# Reading the interface of an antibody Fv against a LytTR family regulator

The starting design was an antibody Fv modelled against a LytTR family transcriptional regulator from Bacteroidales, with loops from both chains on the target.

Target: MKELIFSNSGTELLKIRPEDIIYIEADGNYCCMHLRGGFKQQLWFNRQRFISIISSQLRDEKPTFIVVGRSYIINMAYIFRINPVQSEVVLFDSAAPAQTSLHASQEALNRLKKEILAINQTKDYE

Starting design: VH: EVQLVESGGGLVQPGGSLRLSCATSGYTFSKYEMHWMRQAPGKGLEWVAGISVSSEFTSYADSVKGRFTISVDKSKNTLYLQMNSLRAEDTAVYYCARLLRVKDYGGAGGFDVWGQGTLVTVSS VL: DIQMTQSPSSLSASVGDRVTITCRASQDILNNLNWYQQKPGKAPKLLIYYTDTLQSGVPSRFSGSGSGTDYTLTISSLQPEDFATYYCQQGDIMPLTFGAGTKVEIK

Here is the predicted structure of the unmutated complex.
Amino acid sequence: MKELIFSNSGTELLKIRPEDIIYIEADGNYCCMHLRGGFKQQLWFNRQRFISIISSQLRDEKPTFIVVGRSYIINMAYIFRINPVQSEVVLFDSAAPAQTSLHASQEALNRLKKEILAINQTKDYE
Amino acid sequence: EVQLVESGGGLVQPGGSLRLSCATSGYTFSKYEMHWMRQAPGKGLEWVAGISVSSEFTSYADSVKGRFTISVDKSKNTLYLQMNSLRAEDTAVYYCARLLRVKDYGGAGGFDVWGQGTLVTVSS
Amino acid sequence: DIQMTQSPSSLSASVGDRVTITCRASQDILNNLNWYQQKPGKAPKLLIYYTDTLQSGVPSRFSGSGSGTDYTLTISSLQPEDFATYYCQQGDIMPLTFGAGTKVEIK
Repeated sequence: MKELIFSNSGTELLKIRPEDIIYIEADGNYCCMHLRGGFKQQLWFNRQRFISIISSQLRDEKPTFIVVGRSYIINMAYIFRINPVQSEVVLFDSAAPAQTSLHASQEALNRLKKEILAINQTKDYE
Repeated sequence: EVQLVESGGGLVQPGGSLRLSCATSGYTFSKYEMHWMRQAPGKGLEWVAGISVSSEFTSYADSVKGRFTISVDKSKNTLYLQMNSLRAEDTAVYYCARLLRVKDYGGAGGFDVWGQGTLVTVSS
Repeated sequence: DIQMTQSPSSLSASVGDRVTITCRASQDILNNLNWYQQKPGKAPKLLIYYTDTLQSGVPSRFSGSGSGTDYTLTISSLQPEDFATYYCQQGDIMPLTFGAGTKVEIK
């Protein structure tokens, strides 16, 4: 079981299991990490920094996280429903009472569907 | 034409307060991250504070944390910097600037538009 | 905090010279490095963002390069209007930080 370990700022170190991260919501130079159970953690860096962290620290055969549009990095384990026509992706966290609905472009969600199907085909060969 | 105009600078005694305003026009204010920078006379540029597009998140340089507050009034397209407990080392020209929107880089680019600056002098 | 070390602090060059200014970050900043020009009494002007992307309206004699911790601004043929101070700035991690500046004087 691997943990991500990284500095959030000059004085703060975060240690978090990938499975506890539901998604990352980016807002320019700011990111909000949404954790299992509905907890939120402010990140003091942009989305590209988070991508770099997961690339360097996770050596998964299958991607744990997937970039969706310009605003999100989503943990694939929590994706429940993808509806490009309605511009909606729904995440399900059994530790929380309500589903999370995220808005993303039809193009981004069509790309997400294609990537998930491709990963499942690779998984089938294993 | 995109314009940012700072106001509210002036002479203040140590321990005093000022509120800087940055009036914006020519673009959709609510879609851009906004920041304050400052430049002491004859010195380089220093980042002071920033506020996210959603206005949900704010950040501050350590030198001003707890004393300065960044905020926006989206109905007036105006950015503010409330400066309390001012010190001599806060003397500078204060600039507001917007962050360039570049979707390929997660919306984080350089500061593409700056105001003309407003001078704050903290002196006995 | 990420420290930005800019060199040289000043330089003097002739019109037509190739001028190179360097900026070193205290850690990898993932190419999130911006360059600004500032003339006396004026606000800074964005020249280049994200290492090498030229801002609209900036002459093509300006270029940027680099990666990791080391970044360079180049003026391929210095013009009289390029007399200014140049700043680098990292946009990767809060607090955002600037280099100390490079003053370019036309000889």

Heavy and light chain residues carry the prefixes H: and L:, and target residues have none. Numbering is sequential along each chain.

H:E33, H:G50, H:S52, H:F57 and H:S59 gathered around target Y30, while H:K103 reached R70. On the light chain, L:M94 lay against N29, Y30 and W44, and L:D28, L:L30 and L:D92 met R49. All structures and effects on binding here are a model's predictions, presumably reasonable but never measured.

## Around R49, D27 and R70

The first candidate combined L:I29W and L:D92W. L:I29 had only grazed R49, whereas L:D92 had formed a salt bridge with it. Predicted binding was greatly reduced. The model could not place the antibody with confidence, so there were no new contacts to interpret. Losing the charge pair or adding two bulky rings could have been responsible.

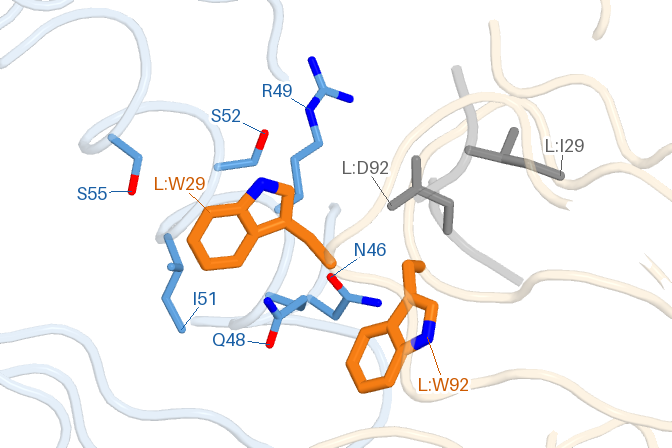
L:D92W and L:I29W near Q48, R49 and S52, with old side chains gray, new ones orange and target residues blue. The close-ups each come from a single predicted structure, whose polar contacts are dashed; the description keeps to bonds found in a majority of the models.

In CDR-H2, H:I51Q changed a residue that brushed Y30, and H:S54K one that hydrogen-bonded to D27. The pair was predicted to be about neutral and was not kept. H:Q51 still hardly met Y30, while H:K54 formed a salt bridge with E25 and a backbone hydrogen bond to D27. A new charge pair may only repay the cost of shedding water.

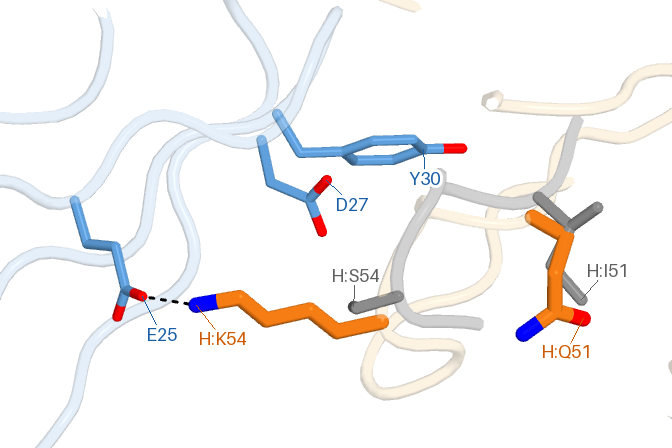
H:S54K and H:I51Q with E25, D27 and Y30.

Next came H:D104Y, at the fringe of R70, and L:D28E, where the backbone had hydrogen-bonded to R49. By the model, this candidate was less likely to bind than the start. Both contacts persisted, but the bond from the H:G50 backbone to Y30 disappeared. The local contacts did not explain the decline.

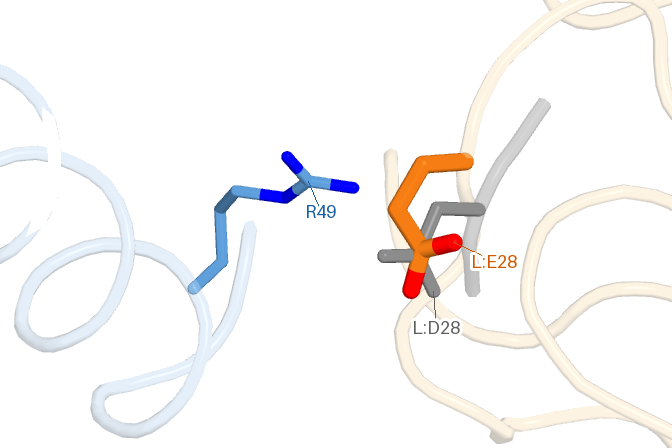
L:D28E beside R49.

H:G106D and L:N32F replaced residues that had made only glancing contact with G28 and N46, respectively. Predicted binding improved, and both were carried forward in the best design so far. H:D106 formed a salt bridge with R47 and lay against R70, while L:F32 covered N46 and Q48. An acid plausibly suited the two arginines, and the ring added contact surface, but their contributions could not be separated.

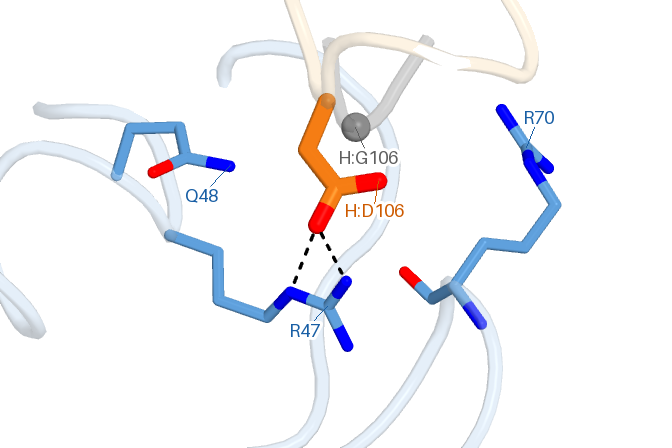
H:G106D with R47, Q48 and R70.

## The Y30 loop and the neighboring helix

H:G50L and H:S59T altered two hydrogen-bond partners of Y30, the glycine bonding through its backbone and the serine also resting against Y30 and W44. Relative to the best design so far, they were predicted to be strongly deleterious. H:L50 touched Y30 and H:T59 touched W44, but both bonds were gone, and H:E33 lost contacts with G28 and N29. Larger side chains probably disturbed the fit around the tyrosine.

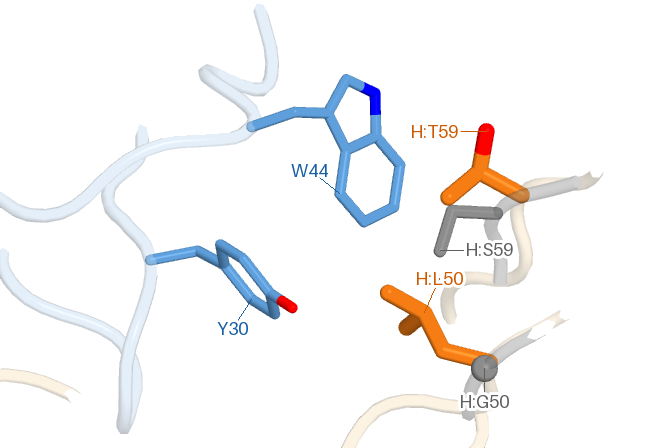
H:S59T and H:G50L near Y30 and W44, with the old binder laid onto the new pose.

Another candidate paired H:E33G with L:D28H. The glutamate had contacted G28, N29 and Y30 and hydrogen-bonded to N29, while the L:D28 backbone had bonded to R49. Predicted binding fell sharply. L:H28 kept that backbone bond, but H:G33 had no lasting contact, making the missing glutamate side chain the likelier cause.

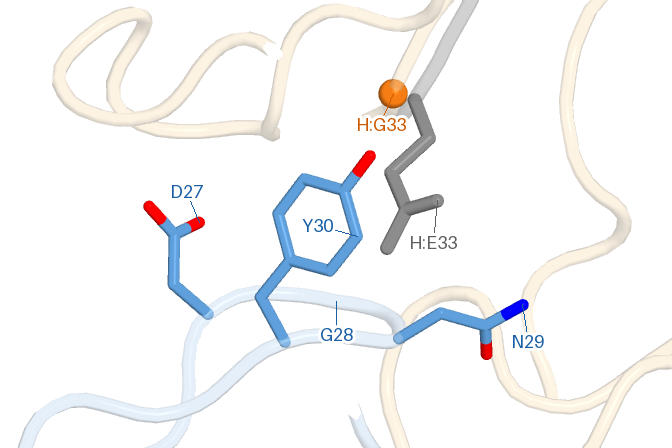
H:E33G with D27, G28, N29 and Y30.

H:S52R replaced a serine that had bonded to D27 and leaned on Y30, and H:D106G removed the acid paired with R47. The model rated this candidate far less likely to bind and found no reliable placement for it. The starting design had docked with H:G106, so crowding by the long arginine may have compounded the loss of the salt bridge.

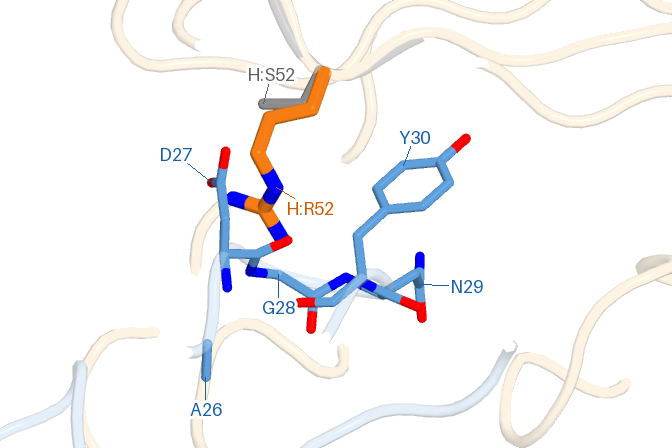
H:S52R near D27, N29 and Y30, with the variant laid onto the earlier design's pose.

H:G107N changed a glycine that skimmed G28, N29 and N46, while L:L30E changed a leucine lying against R49 and S52. Together they were predicted to be highly deleterious. The antibody's position became uncertain, leaving the cause open. CDR-H3 may have needed glycine's flexibility, or glutamate may have replaced leucine's nonpolar surface poorly, despite the nearby arginine.

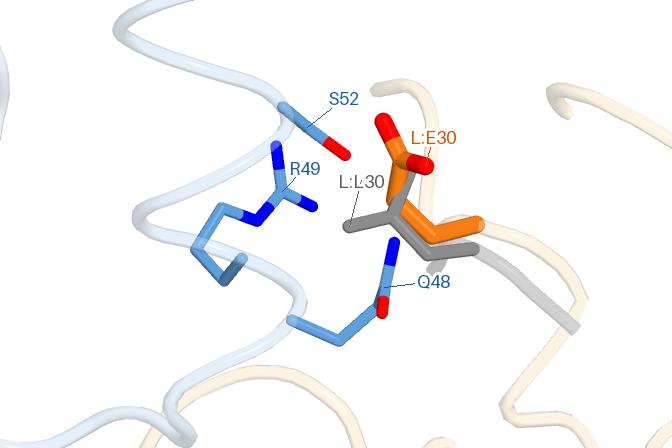
L:L30E with Q48, R49 and S52.

H:S52H, at the serine contacting D27 and Y30, came with L:I93D, at a residue loosely touching N8, W44, F45 and R49. Predicted binding was greatly reduced, and no trustworthy arrangement emerged. Histidine may have been too large for the serine's space, and aspartate may have been costly to bury near aromatic residues.

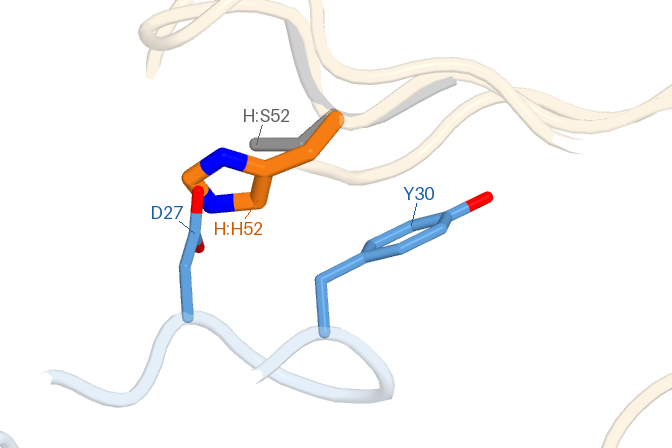
H:S52H near D27 and Y30, with the variant laid onto the earlier design's pose.

H:S55F and L:D92L put hydrophobic side chains where there had been a hydrogen bond to D27 and a salt bridge to R49. This candidate was much less likely to bind, by the model. H:F55 spread over E25, A26, D27, Y30 and C31. L:L92 touched R49 and made a backbone bond with N46, while L:D28 lost its bond to R49. The added surface apparently could not make up for the lost polar pairings.

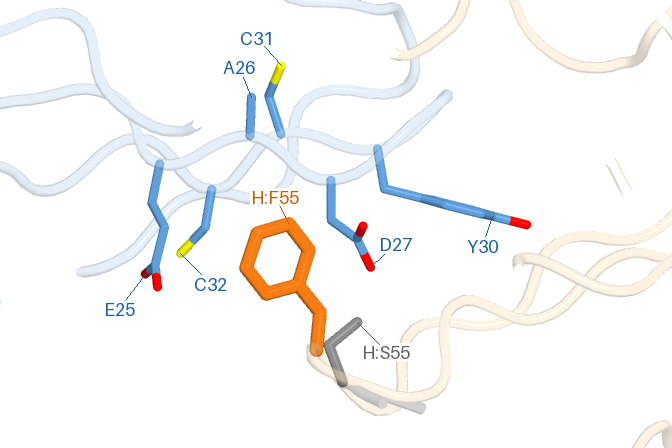
H:S55F with E25, A26, D27, Y30 and C31.

H:S52P was then combined with H:D106G, changing the serine bonded to D27 and the aspartate that met R47 and R70. Predicted binding dropped steeply. Proline still touched Y30 but had no hydroxyl to offer D27, and H:G106 merely brushed G28 and N29. The bonds from H:G50 to Y30 and H:S54 to D27 also vanished. These losses seemed to outweigh gains such as a salt bridge from H:D104 to R70.

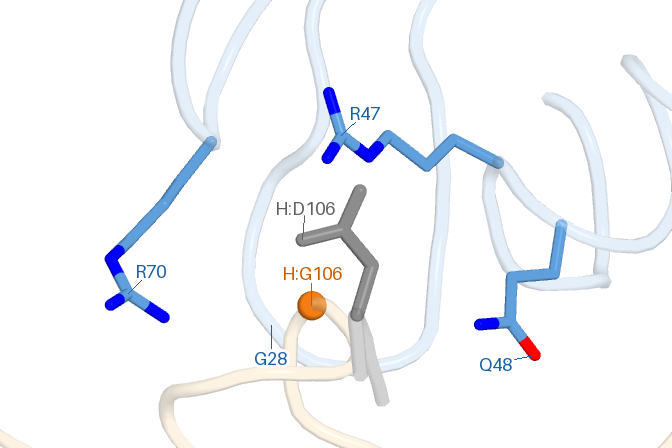
H:D106G with G28, R47, Q48 and R70.

## From W44 to R49, and the N29 loop

H:S59W replaced the serine that had bonded to Y30 beside W44, and L:F32W enlarged the ring covering N46 and Q48. The combination was predicted to be deleterious. H:W59 contacted Y30, Q42 and W44, and L:W32 hydrogen-bonded to Q48. However, Y30 lost its bonds to heavy positions 50 and 59, as it had in the candidate carrying H:S59T, which suggested that those bonds mattered more than bulk.

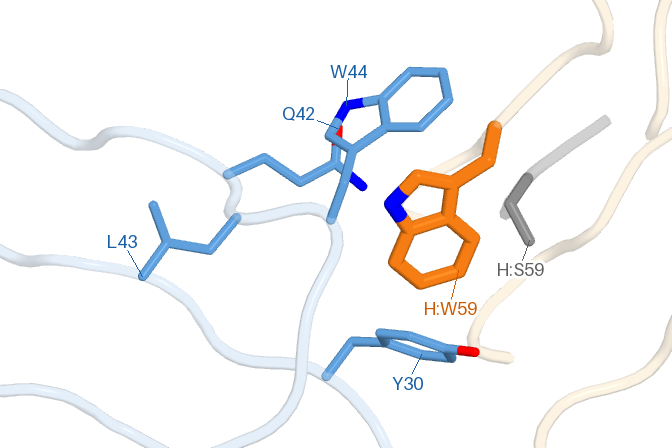
H:S59W with Y30, Q42, L43 and W44.

H:G107T and L:L30N revisited the glycine near G28, N29 and N46 and the leucine against R49 and S52. By the model, binding became far less likely. H:T107 held no consistent contact, L:N30 scarcely reached R49, and H:S59 lost its bond to Y30. As with the earlier pair at these positions, lost leucine packing or a distorted CDR-H3 could account for the result.

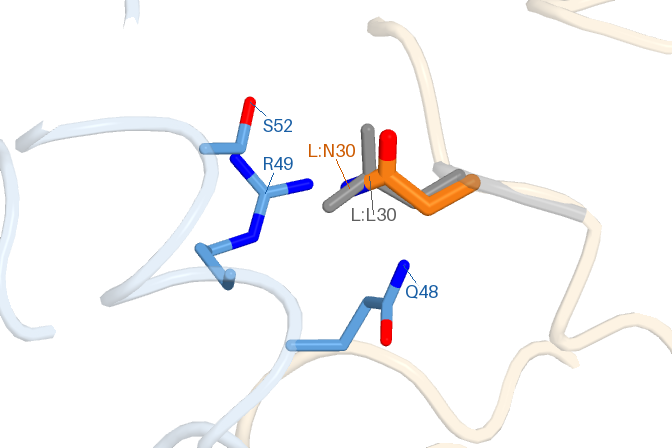
L:L30N with Q48, R49 and S52.

H:A108P changed an alanine with no stable target contact, and L:F32L changed the ring on N46 and Q48. The pair was predicted to be beneficial, and both joined H:G106D in the best design so far. H:P108 nestled against G28, N29 and N46, L:L32 retained Q48, and H:D106 gained contact with Q48 and I51. Proline may have filled a gap and stiffened the loop while the smaller leucine left room, though neither was tested alone.

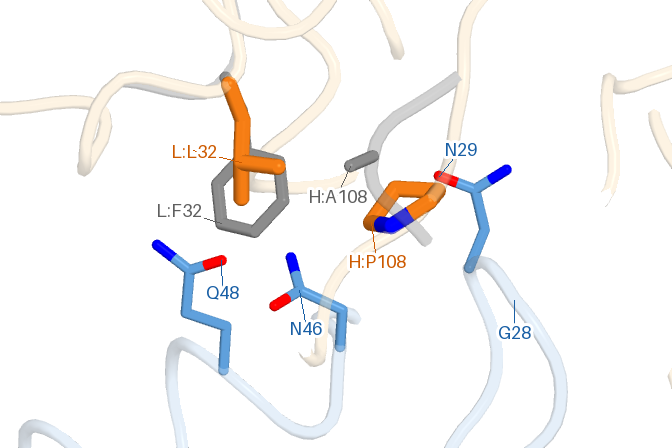
L:F32L and H:A108P with G28, N29, N46 and Q48.

Within CDR-H3, H:L99Q replaced a leucine that grazed G28 and N29, and H:Y105Q a tyrosine that grazed Q48. Predicted binding was much reduced. H:Q99 hydrogen-bonded to Y30, H:Q105 made no steady contact, and the antibody shifted, breaking contacts from H:G50, H:S52 and H:F57 to Y30. The new polar partner may have competed with the existing arrangement around that tyrosine.

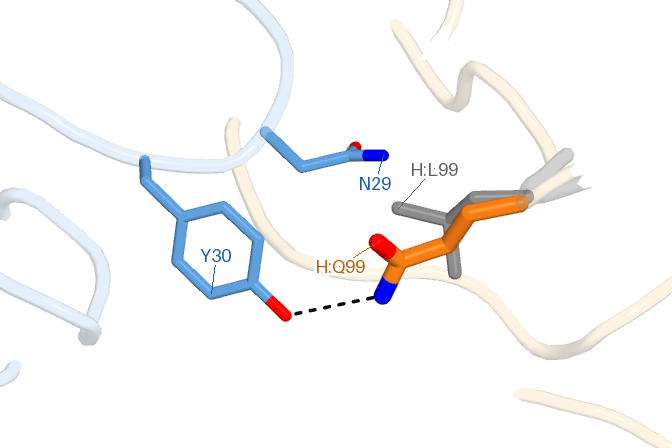
H:L99Q near N29 and Y30, with the old binder laid onto the new pose.

H:Y105Q, at the edge of Q48, was also tried with L:G91T, where glycine had lightly touched N29 and N46. This candidate was more likely to bind, by the model, and both substitutions were kept. H:Q105 again lacked stable contact, while the L:T91 backbone bonded to N46 and L:D92 lost a bond to that residue. Elsewhere, H:V53 met D27 and H:E56 formed a salt bridge with K40, so the gain may have reflected adjustments across the interface. The tolerance of H:Y105Q here pointed to H:L99Q as the previous candidate's problem.

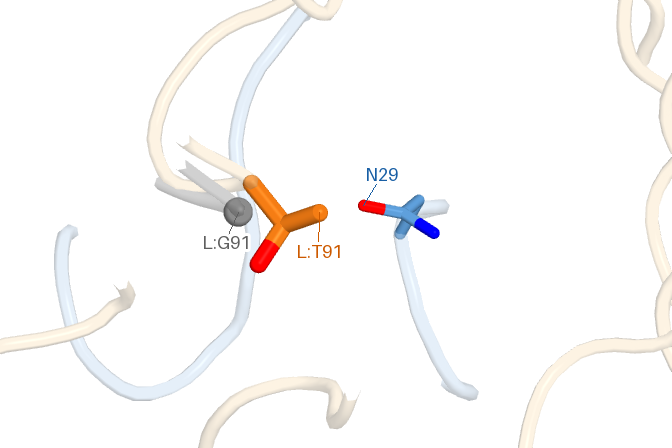
L:G91T beside N29.

## The whole interface

The best design overall carried H:Y105Q, H:G106D, H:A108P, L:N32L and L:G91T. Its predicted binding was greatly improved over the start, and its interface was modelled with confidence.

Final design: VH: EVQLVESGGGLVQPGGSLRLSCATSGYTFSKYEMHWMRQAPGKGLEWVAGISVSSEFTSYADSVKGRFTISVDKSKNTLYLQMNSLRAEDTAVYYCARLLRVKDQDGPGGFDVWGQGTLVTVSS VL: DIQMTQSPSSLSASVGDRVTITCRASQDILNLLNWYQQKPGKAPKLLIYYTDTLQSGVPSRFSGSGSGTDYTLTISSLQPEDFATYYCQQTDIMPLTFGAGTKVEIK

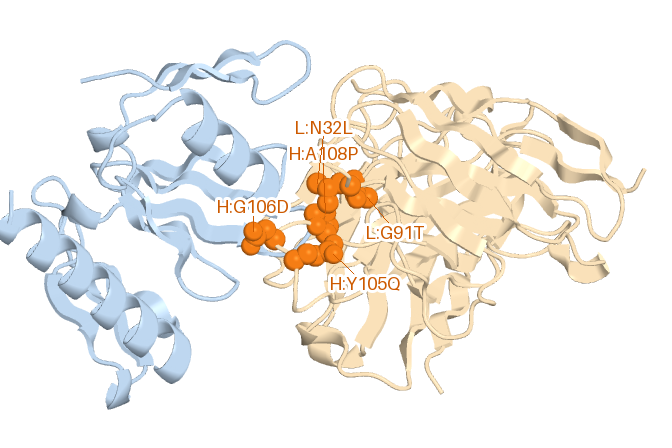
The final complex, with the target pale blue, the binder pale orange and side chains that differ from the start as orange spheres.

The predictions favored a close, hydrogen-bonded fit around N29 and Y30: glutamate at H:33, glycine at H:50 and small serines at H:52 and H:59, with H:F57 and L:M94 supplying nonpolar surface. They also favored acids facing the target's basic residues, with H:D106 at R47, L:D92 at R49 and H:E56 at K40. Compact packing completed the site, through proline at H:108 against G28, N29 and N46 and leucines at L:30 and L:32 along the helix, beside the backbone bond from L:T91 to N46.

Because substitutions came in pairs, these individual preferences remained inferences. On that evidence, the model disfavored crowding Y30, trading polar pairings for hydrophobic bulk, enlarging H:G107, and making L:L30 or H:L99 polar. New contacts were generally not predicted to help when they cost the established bonds to Y30.